# Nanobody substitutions against the phosphocarrier protein HPr

The target was the bacterial phosphocarrier protein HPr (PtsH).

Target sequence: MKNSEIITRKTLVKNELGMHARPASKIAQMAELAQSDIWLCANSTKVDATSIIDILTLCAVKGTRIVIEIENQEDMVILDRIVDFFETGFGEI

Starting nanobody, numbered sequentially along the chain: ELQLVESGGGLVQAGGSLTVSCAASGRTFGIIASGWSRQAPGKERELVAGILSDGDTMYADSVKGRFTISRDNAKNTLYLQMNSLKPEDTAMYYCAATLGLDGYNINGPSKRYWGQGTQVTVSG

Predicted structure:
């Protein structure tokens, strides 16, 4: 089935340490369960959410605005879970 | 290679319970995420439940409060406990796991593996 719309959610990096290896790894694990690609967008850069190294290249510090994209509505479960992870400060607040 | 074999499917009455299992064998070192998906006739496959390496879980809204994912790492087995089953839960249930091809090296390549599925049929 063709995906006719990109679905996005906006969130924010809320923890003092920012996007480091621990939260990047957990996001990548969530994205590995997706049916289609999941993208993280920050600082004018879009990266594959399954790539821990690429996530780290976002250099997303506390206060960085994040847009998360999915291409398939069946991945809404994962989108919501990743957003919650950001909203809880990666469990570091 | 990692092999996943589902079992425990069958016919159950609406309101009943069923546990499906997924036995992992072969190369089981390096599983970083796993879960259950389902596909009903004429519908797209959907993620039902997932579990991460740290034990954190996620569920589709349609099954929250009724289904529980768990795993037994000593037996390399993933479970889905399904309670309060509805005819709408009728589907082929597939186990999936993502394996790091470089062990638990999260910077290395990975591959997603699927079982062949187990049928769950819920009758009113």
């Amino acid at each position: 089935m063709k995906n006719s719309e990109i679905i996005t959610r906006k969130t924010l990096v809320k923890n003092e340490l920012g996007m480091h290896a621990r939260p990047a790894s957990k996001i990548a694990q969530m994205a590995e369960l997706a049916q289609s690609d999941i993208w993280l967008c920050a600082n004018s850069t879009k990266v594959d959410a399954t790539s821990i190294i690429d996530i780290l290249t976002l250099c997303a510090v506390k206060g960085t605005r994040i847009v998360i994209e999915i291409e398939n509505q069946e991945d809404m479960v994962i989108l919501d879970r990743i957003v919650d992870f950001f909203e809880t400060g990666f469990g570091e607040i | 290679e990692l092999q996943l074999v589902e079992s425990g499917g069958g016919l159950v009455q609406a309101g009943g319970s069923l546990t499906v299992s997924c036995a992992a064998s072969g190369r089981t070192f390096g599983i970083i995420a796993s879960g259950w998906s389902r596909q009903a006739p004429g519908k797209e496959r959907e993620l039902v439940a997932g579990i991460l390496s740290d034990g954190d879980t996620m569920y589709a809204d349609s099954v929250k409060g009724r289904f529980t994912i768990s795993r037994d790492n000593a037996k390399n087995t993933l479970y889905l406990q399904m309670n309060s089953l509805k005819p709408e839960d009728t589907a082929m249930y597939y186990c999936a796991a993502t394996l790091g091809l470089d062990g638990y090296n999260i910077n290395g390549p990975s591959k997603r593996y699927w079982g062949q599925g187990t049928q769950v049929t819920v009758s009113g």

All structures and binding changes described here were computational predictions, and none was checked by experiment.

## Ala33→Arg

Ala33, in the nanobody's CDR1, rested against HPr Leu33. With arginine in its place, predicted affinity was much lower. Arg33 met HPr Gln29 and formed a salt bridge with Glu32, but it left Leu33, and several contacts elsewhere were lost. The long, charged side chain probably fitted poorly beside this hydrophobic spot.

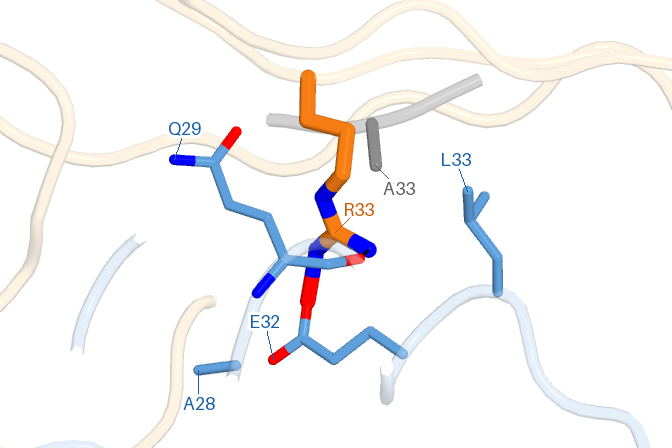
Ala33→Arg near HPr Gln29, Glu32 and Leu33, with the old side chain in gray, the new one in orange and target residues in blue. These views use one predicted model apiece and draw its polar contacts as dashes; only those that persist from model to model count as bonds in the text.

## Met58→Trp

Met58 in CDR2 lay against HPr Met30, Leu33 and Arg81. Tryptophan was predicted to impair binding severely. Its ring kept Leu33 and Arg81 and reached Val77 and Ile78 on the target, but gave up Met30. A rigid indole may have followed this surface less well than flexible methionine.

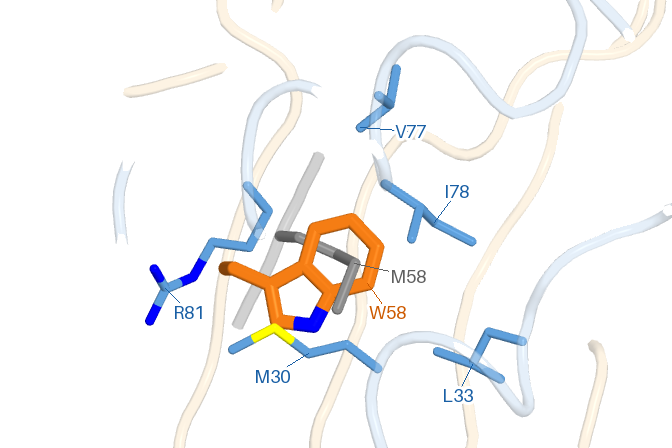
Met58→Trp with HPr Met30, Leu33, Val77, Ile78 and Arg81.

## Arg112→Lys

In CDR3, Arg112 hydrogen-bonded to the backbone of HPr Glu32, Leu33 and Ala34 and leaned on Leu33. Lysine left predicted affinity essentially unchanged, and the starting design remained the parent. Of those contacts, Lys112 retained only the bond to Leu33, which suggested that a long, positively charged donor could serve without the full network.

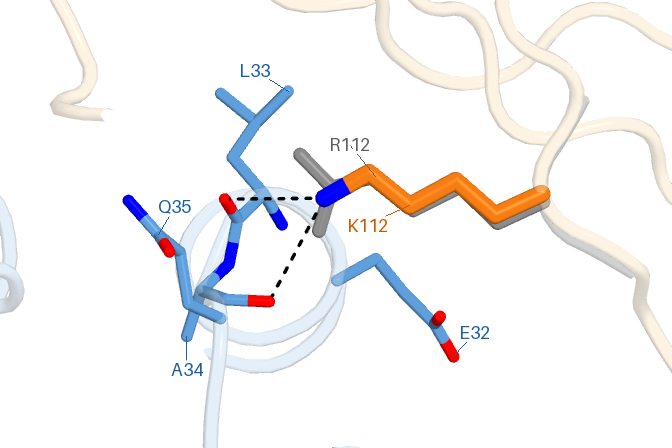
Arg112→Lys beside HPr Glu32 through Gln35.

## Asp54→Trp

Asp54 in CDR2 formed a salt bridge with HPr Lys26. Replacing it with tryptophan was expected to reduce affinity sharply. Trp54 lay against HPr Lys26 and Gln29, while the nanobody's Leu52 lost contact with both. The missing charge pair and the disturbed packing could each have contributed.

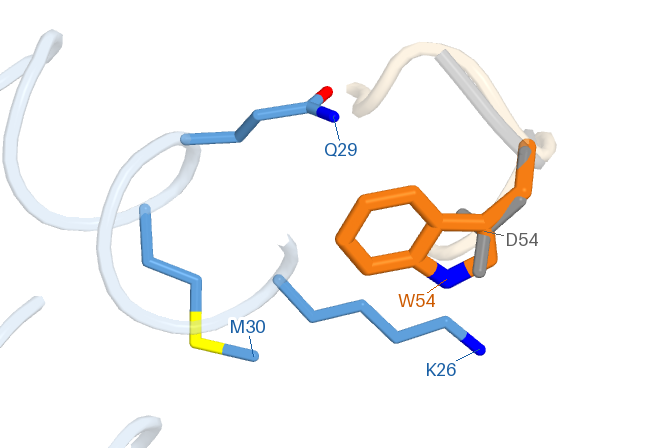
Asp54→Trp with HPr Lys26, Gln29 and Met30.

## Leu52→Ser

Leu52 in CDR2 covered Lys26, Gln29 and Met30 on an HPr helix. The serine candidate had far lower predicted affinity. No reliable bound arrangement emerged, so its contacts could not be described. A small polar side chain presumably could not replace leucine's nonpolar contact with the helix.

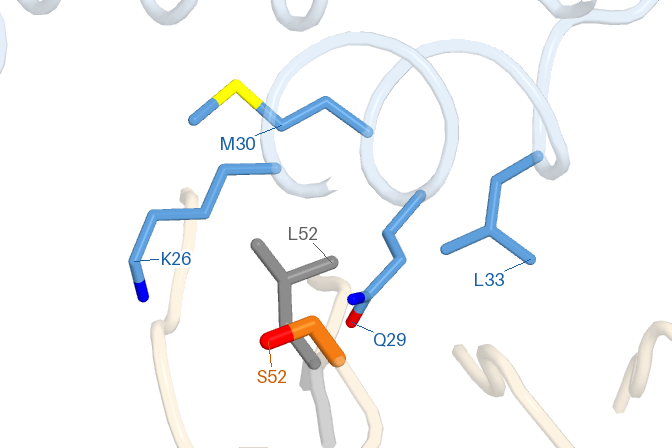
Leu52→Ser with HPr Lys26, Gln29, Met30 and Leu33.

## Gly50→Ser

Gly50 in CDR2 only grazed HPr Leu33. Serine here was predicted to impair binding. It made similarly little contact, while the nanobody's Met58 lost its hold on HPr Leu33 and its Thr98 lost a hydrogen bond to the HPr Glu32 backbone. Even a small added side chain may have shifted the surrounding fit.

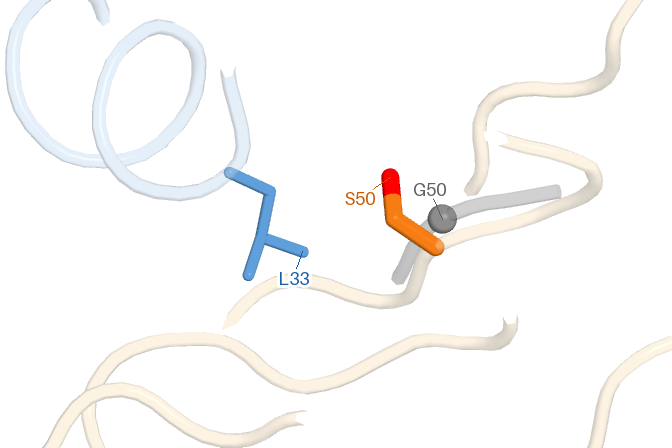
Gly50→Ser next to HPr Leu33.

## Arg112→Ser

This candidate put serine in place of Arg112, the CDR3 residue bonded to the target backbone from Glu32 to Ala34. Predicted affinity was lower than the parent's. Ser112 merely brushed HPr Glu32 and, unlike lysine, seemed too short to reach the backbone carbonyls.

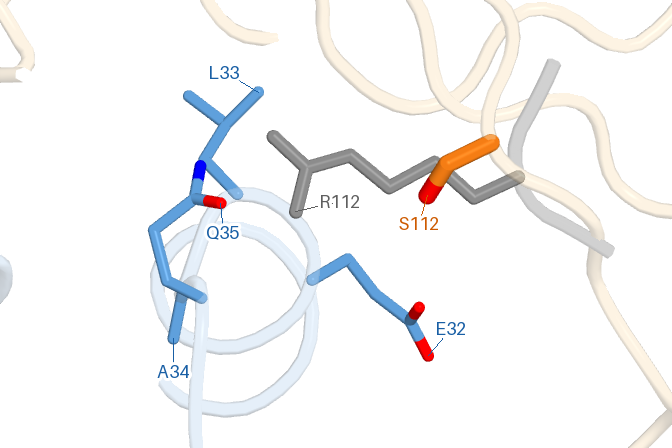
Arg112→Ser with HPr Glu32, Leu33, Ala34 and Gln35.

## Ser53→Thr

Ser53 in CDR2 hydrogen-bonded to HPr Gln29 through both its backbone and its side chain. Threonine made no appreciable difference to predicted binding and was not carried forward. Both bonds persisted, consistent with the shared hydroxyl doing the same job and the extra methyl adding little.

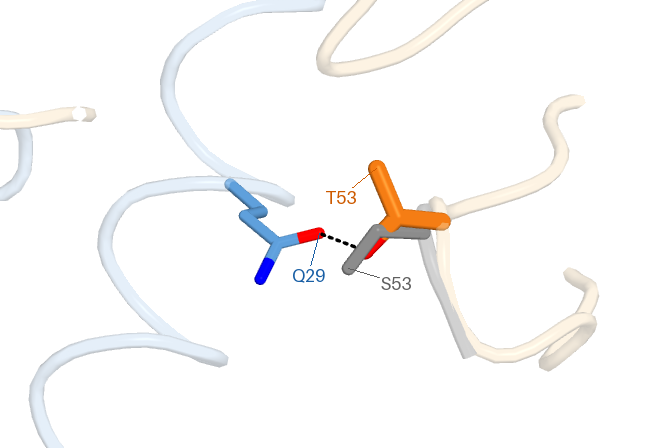
Ser53→Thr beside HPr Gln29.

## Arg112→Val

Valine replaced CDR3 Arg112, which donated hydrogen bonds to the HPr backbone where a helix ended near Leu33. The substitution was expected to reduce affinity greatly. The candidate could not be placed on the target with confidence. Valine's short side chain has no hydrogen-bond donor, which may explain why it fared worse than lysine or serine.

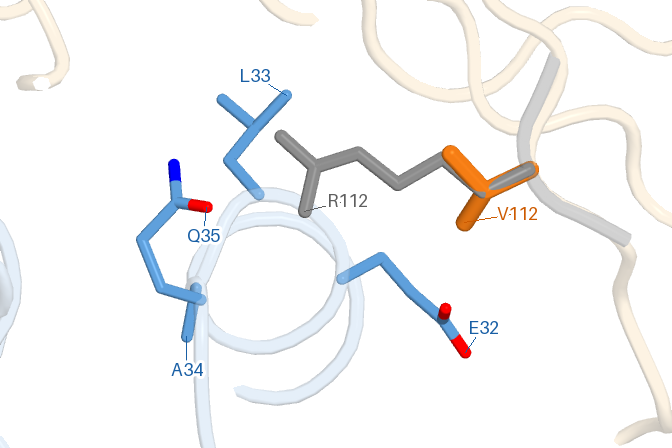
Arg112→Val laid onto the parent's pose, with HPr Glu32 through Gln35.

## Leu52→Tyr

CDR2 Leu52, in contact with HPr Lys26, Gln29 and Met30, was changed to tyrosine. Predicted affinity fell steeply, and the modelled complex was too uncertain to interpret. Together with the serine result, this suggested a site suited to a medium-sized aliphatic group, with little room for a ring bearing a hydroxyl.

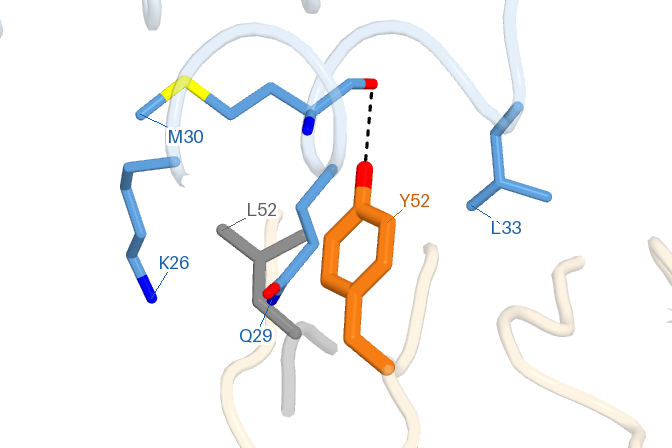
Leu52→Tyr near HPr Lys26, Gln29, Met30 and Leu33.

## Asn107→Phe

Asn107 in CDR3 sat against HPr Ile53. Phenylalanine was predicted to improve binding, and this candidate became the parent. Phe107 touched the same isoleucine, whose hydrocarbon side chain probably suited an aromatic ring better than a polar amide. The gain came although the nanobody's Thr98 lost its hydrogen bond to the HPr Glu32 backbone.

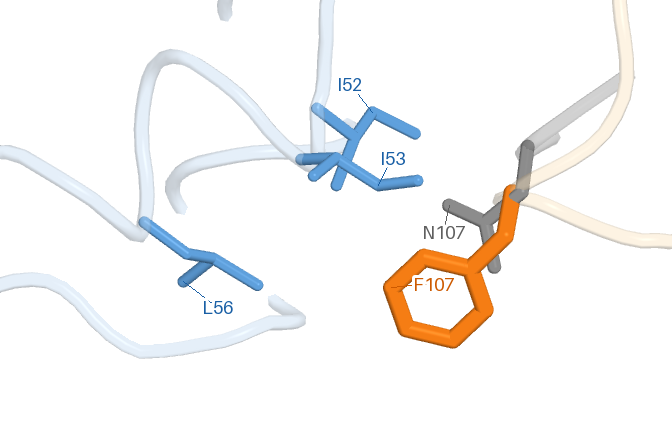
Asn107→Phe with HPr Ile52, Ile53 and Leu56.

## Met58→Tyr

On the parent carrying Phe107, tyrosine replaced CDR2 Met58, which touched HPr Met30, Leu33 and Arg81. The change was expected to reduce affinity. Tyr58 kept those partners and added Ile78, but the nanobody's Ser53 backbone no longer bonded to HPr Gln29, and its Arg112 stopped packing against HPr Leu33. As with tryptophan, accommodating a ring may have cost more than it returned.

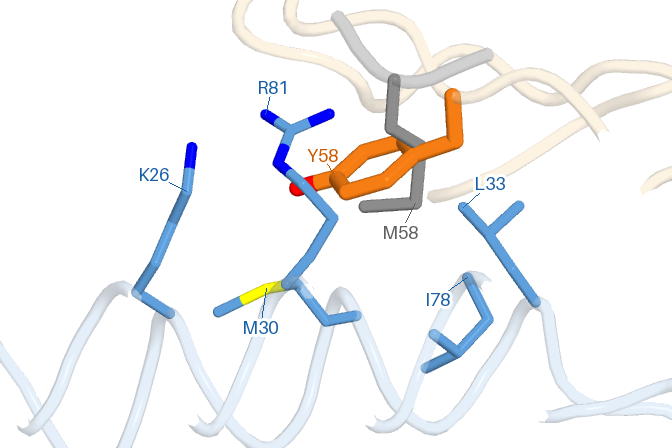
Met58→Tyr with HPr Met30, Leu33, Ile78 and Arg81.

## Asp54→Gly

Asp54, a CDR2 salt-bridge partner of HPr Lys26, was changed to glycine. Predicted affinity was far lower. The bridge disappeared, leaving only a glancing contact with HPr Gln29. Since both a very small and a very large replacement fared badly, loss of the negative charge was the likeliest common cause.

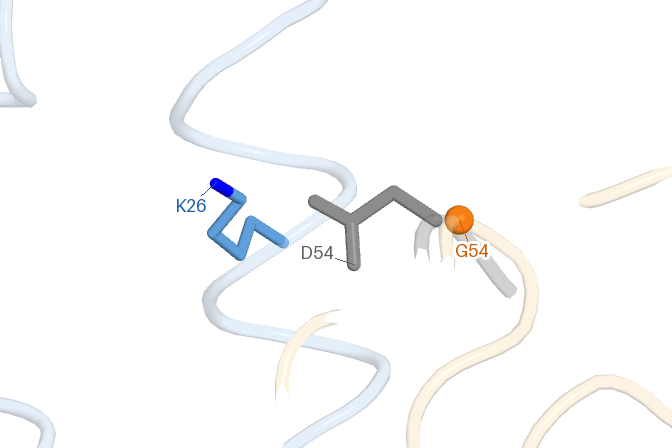
Asp54→Gly beside HPr Lys26.

## Ala33→Val

CDR1 Ala33, whose methyl group met HPr Leu33, was replaced by valine. This was expected to enhance affinity, and the substitution joined Phe107 in the parent. Val33 touched both Leu33 and Gln29 of HPr, plausibly filling spare room with nonpolar bulk.

Elsewhere in the nanobody, Ile32 reached HPr Gln29 and framework Glu44 hydrogen-bonded to HPr Asn72. Against that, its Glu46 approached the like-charged HPr Glu74, Ser110 lost a bond to HPr Glu32, and Arg112 no longer leaned on HPr Leu33.

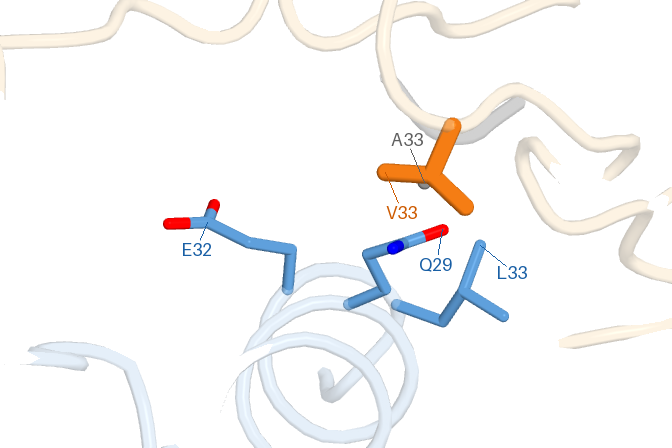
Ala33→Val with HPr Gln29, Glu32 and Leu33.

## Val33→Gln

The parent's CDR1 Val33 lay against HPr Gln29 and Leu33. Glutamine was predicted to impair binding markedly. It touched the same residues, so its own contacts did not explain the drop, although the nanobody's Glu44 lost HPr Asn72 and its Met58 lost HPr Ile78. Like arginine, glutamine was probably too long and polar for this position.

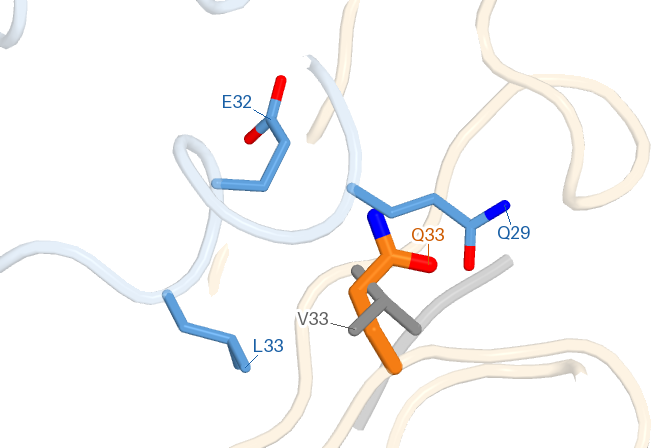
Val33→Gln near HPr Gln29, Glu32 and Leu33.

## Thr98→Val

Thr98 in CDR3 still rested on HPr Glu32, though without its earlier hydrogen bond. With valine, predicted affinity stayed about level, so the parent was kept. Val98 preserved the contact, amid some gains and losses elsewhere. The two side chains have similar shapes, and the hydroxyl apparently mattered little in this parent.

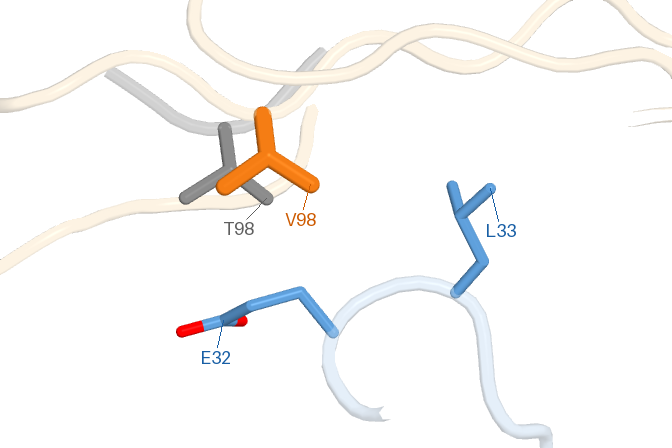
Thr98→Val beside HPr Glu32 and Leu33.

## Leu52→Lys

Lysine took the place of CDR2 Leu52, which spanned HPr Lys26, Gln29 and Met30. A large reduction in affinity was predicted, and no dependable binding geometry was found. A positive charge near HPr Lys26 would likely be repelled and costly to bury. Like serine and tyrosine, lysine also lacked leucine's compact nonpolar shape.

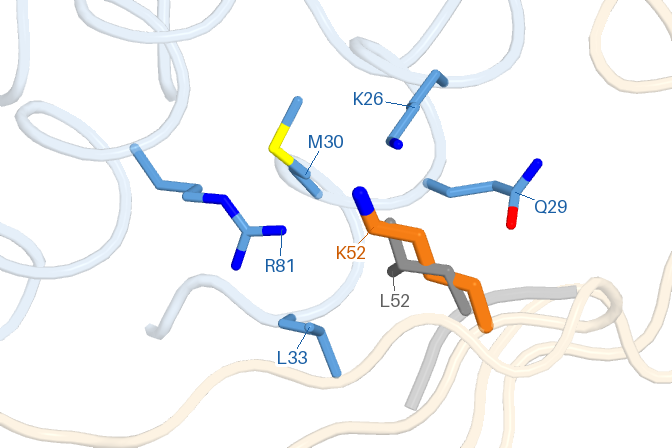
Leu52→Lys laid onto the parent's pose, with HPr Lys26, Gln29, Met30, Leu33 and Arg81.

## Final design

The best candidate carried Ala33→Val + Asn107→Phe, and its predicted affinity was much higher than that of the starting nanobody. Its interface was modelled with confidence, with Phe107 lying across HPr Ile52, Ile53 and Leu56.

Final sequence: ELQLVESGGGLVQAGGSLTVSCAASGRTFGIIVSGWSRQAPGKERELVAGILSDGDTMYADSVKGRFTISRDNAKNTLYLQMNSLKPEDTAMYYCAATLGLDGYNIFGPSKRYWGQGTQVTVSG

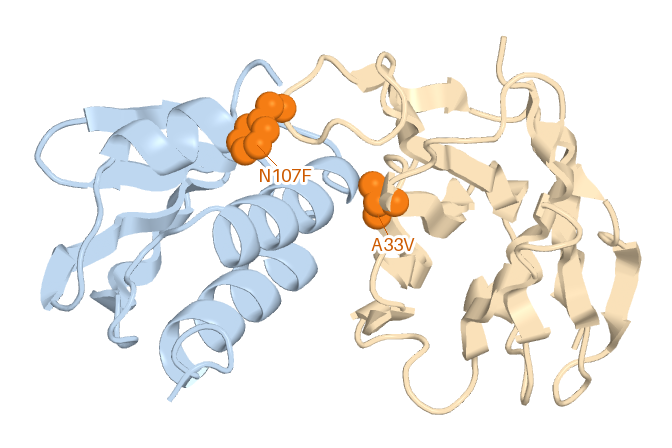
The whole final complex, with HPr in pale blue, the nanobody in pale orange and the side chains that differ from the start as orange spheres.

## What the predictions favored against HPr

The predictions favored nonpolar side chains sized to fit HPr's helices. In the nanobody, these were valine at 33 against HPr Gln29 and Leu33, leucine at 52 across Lys26, Gln29 and Met30, flexible methionine at 58 among Met30, Ile78 and Arg81, and phenylalanine at 107 on the hydrophobic patch around Ile53.

The preferred polar partners were aspartate at 54 for HPr Lys26, serine or threonine at 53 for Gln29, and arginine or lysine at 112 for the backbone around Leu33. The nanobody's Asp56 also bridged HPr Lys26 and Arg81, and its framework Leu47 touched HPr Leu33 and Ile78, but neither was varied. Position 98 accepted threonine or valine.

The predictions argued against long polar residues at 33, serine in place of Gly50, small, aromatic or charged replacements for Leu52, loss of the acid at 54, aromatic rings at 58, and short side chains at 112. An added contact, even a salt bridge, did not by itself bring higher predicted affinity.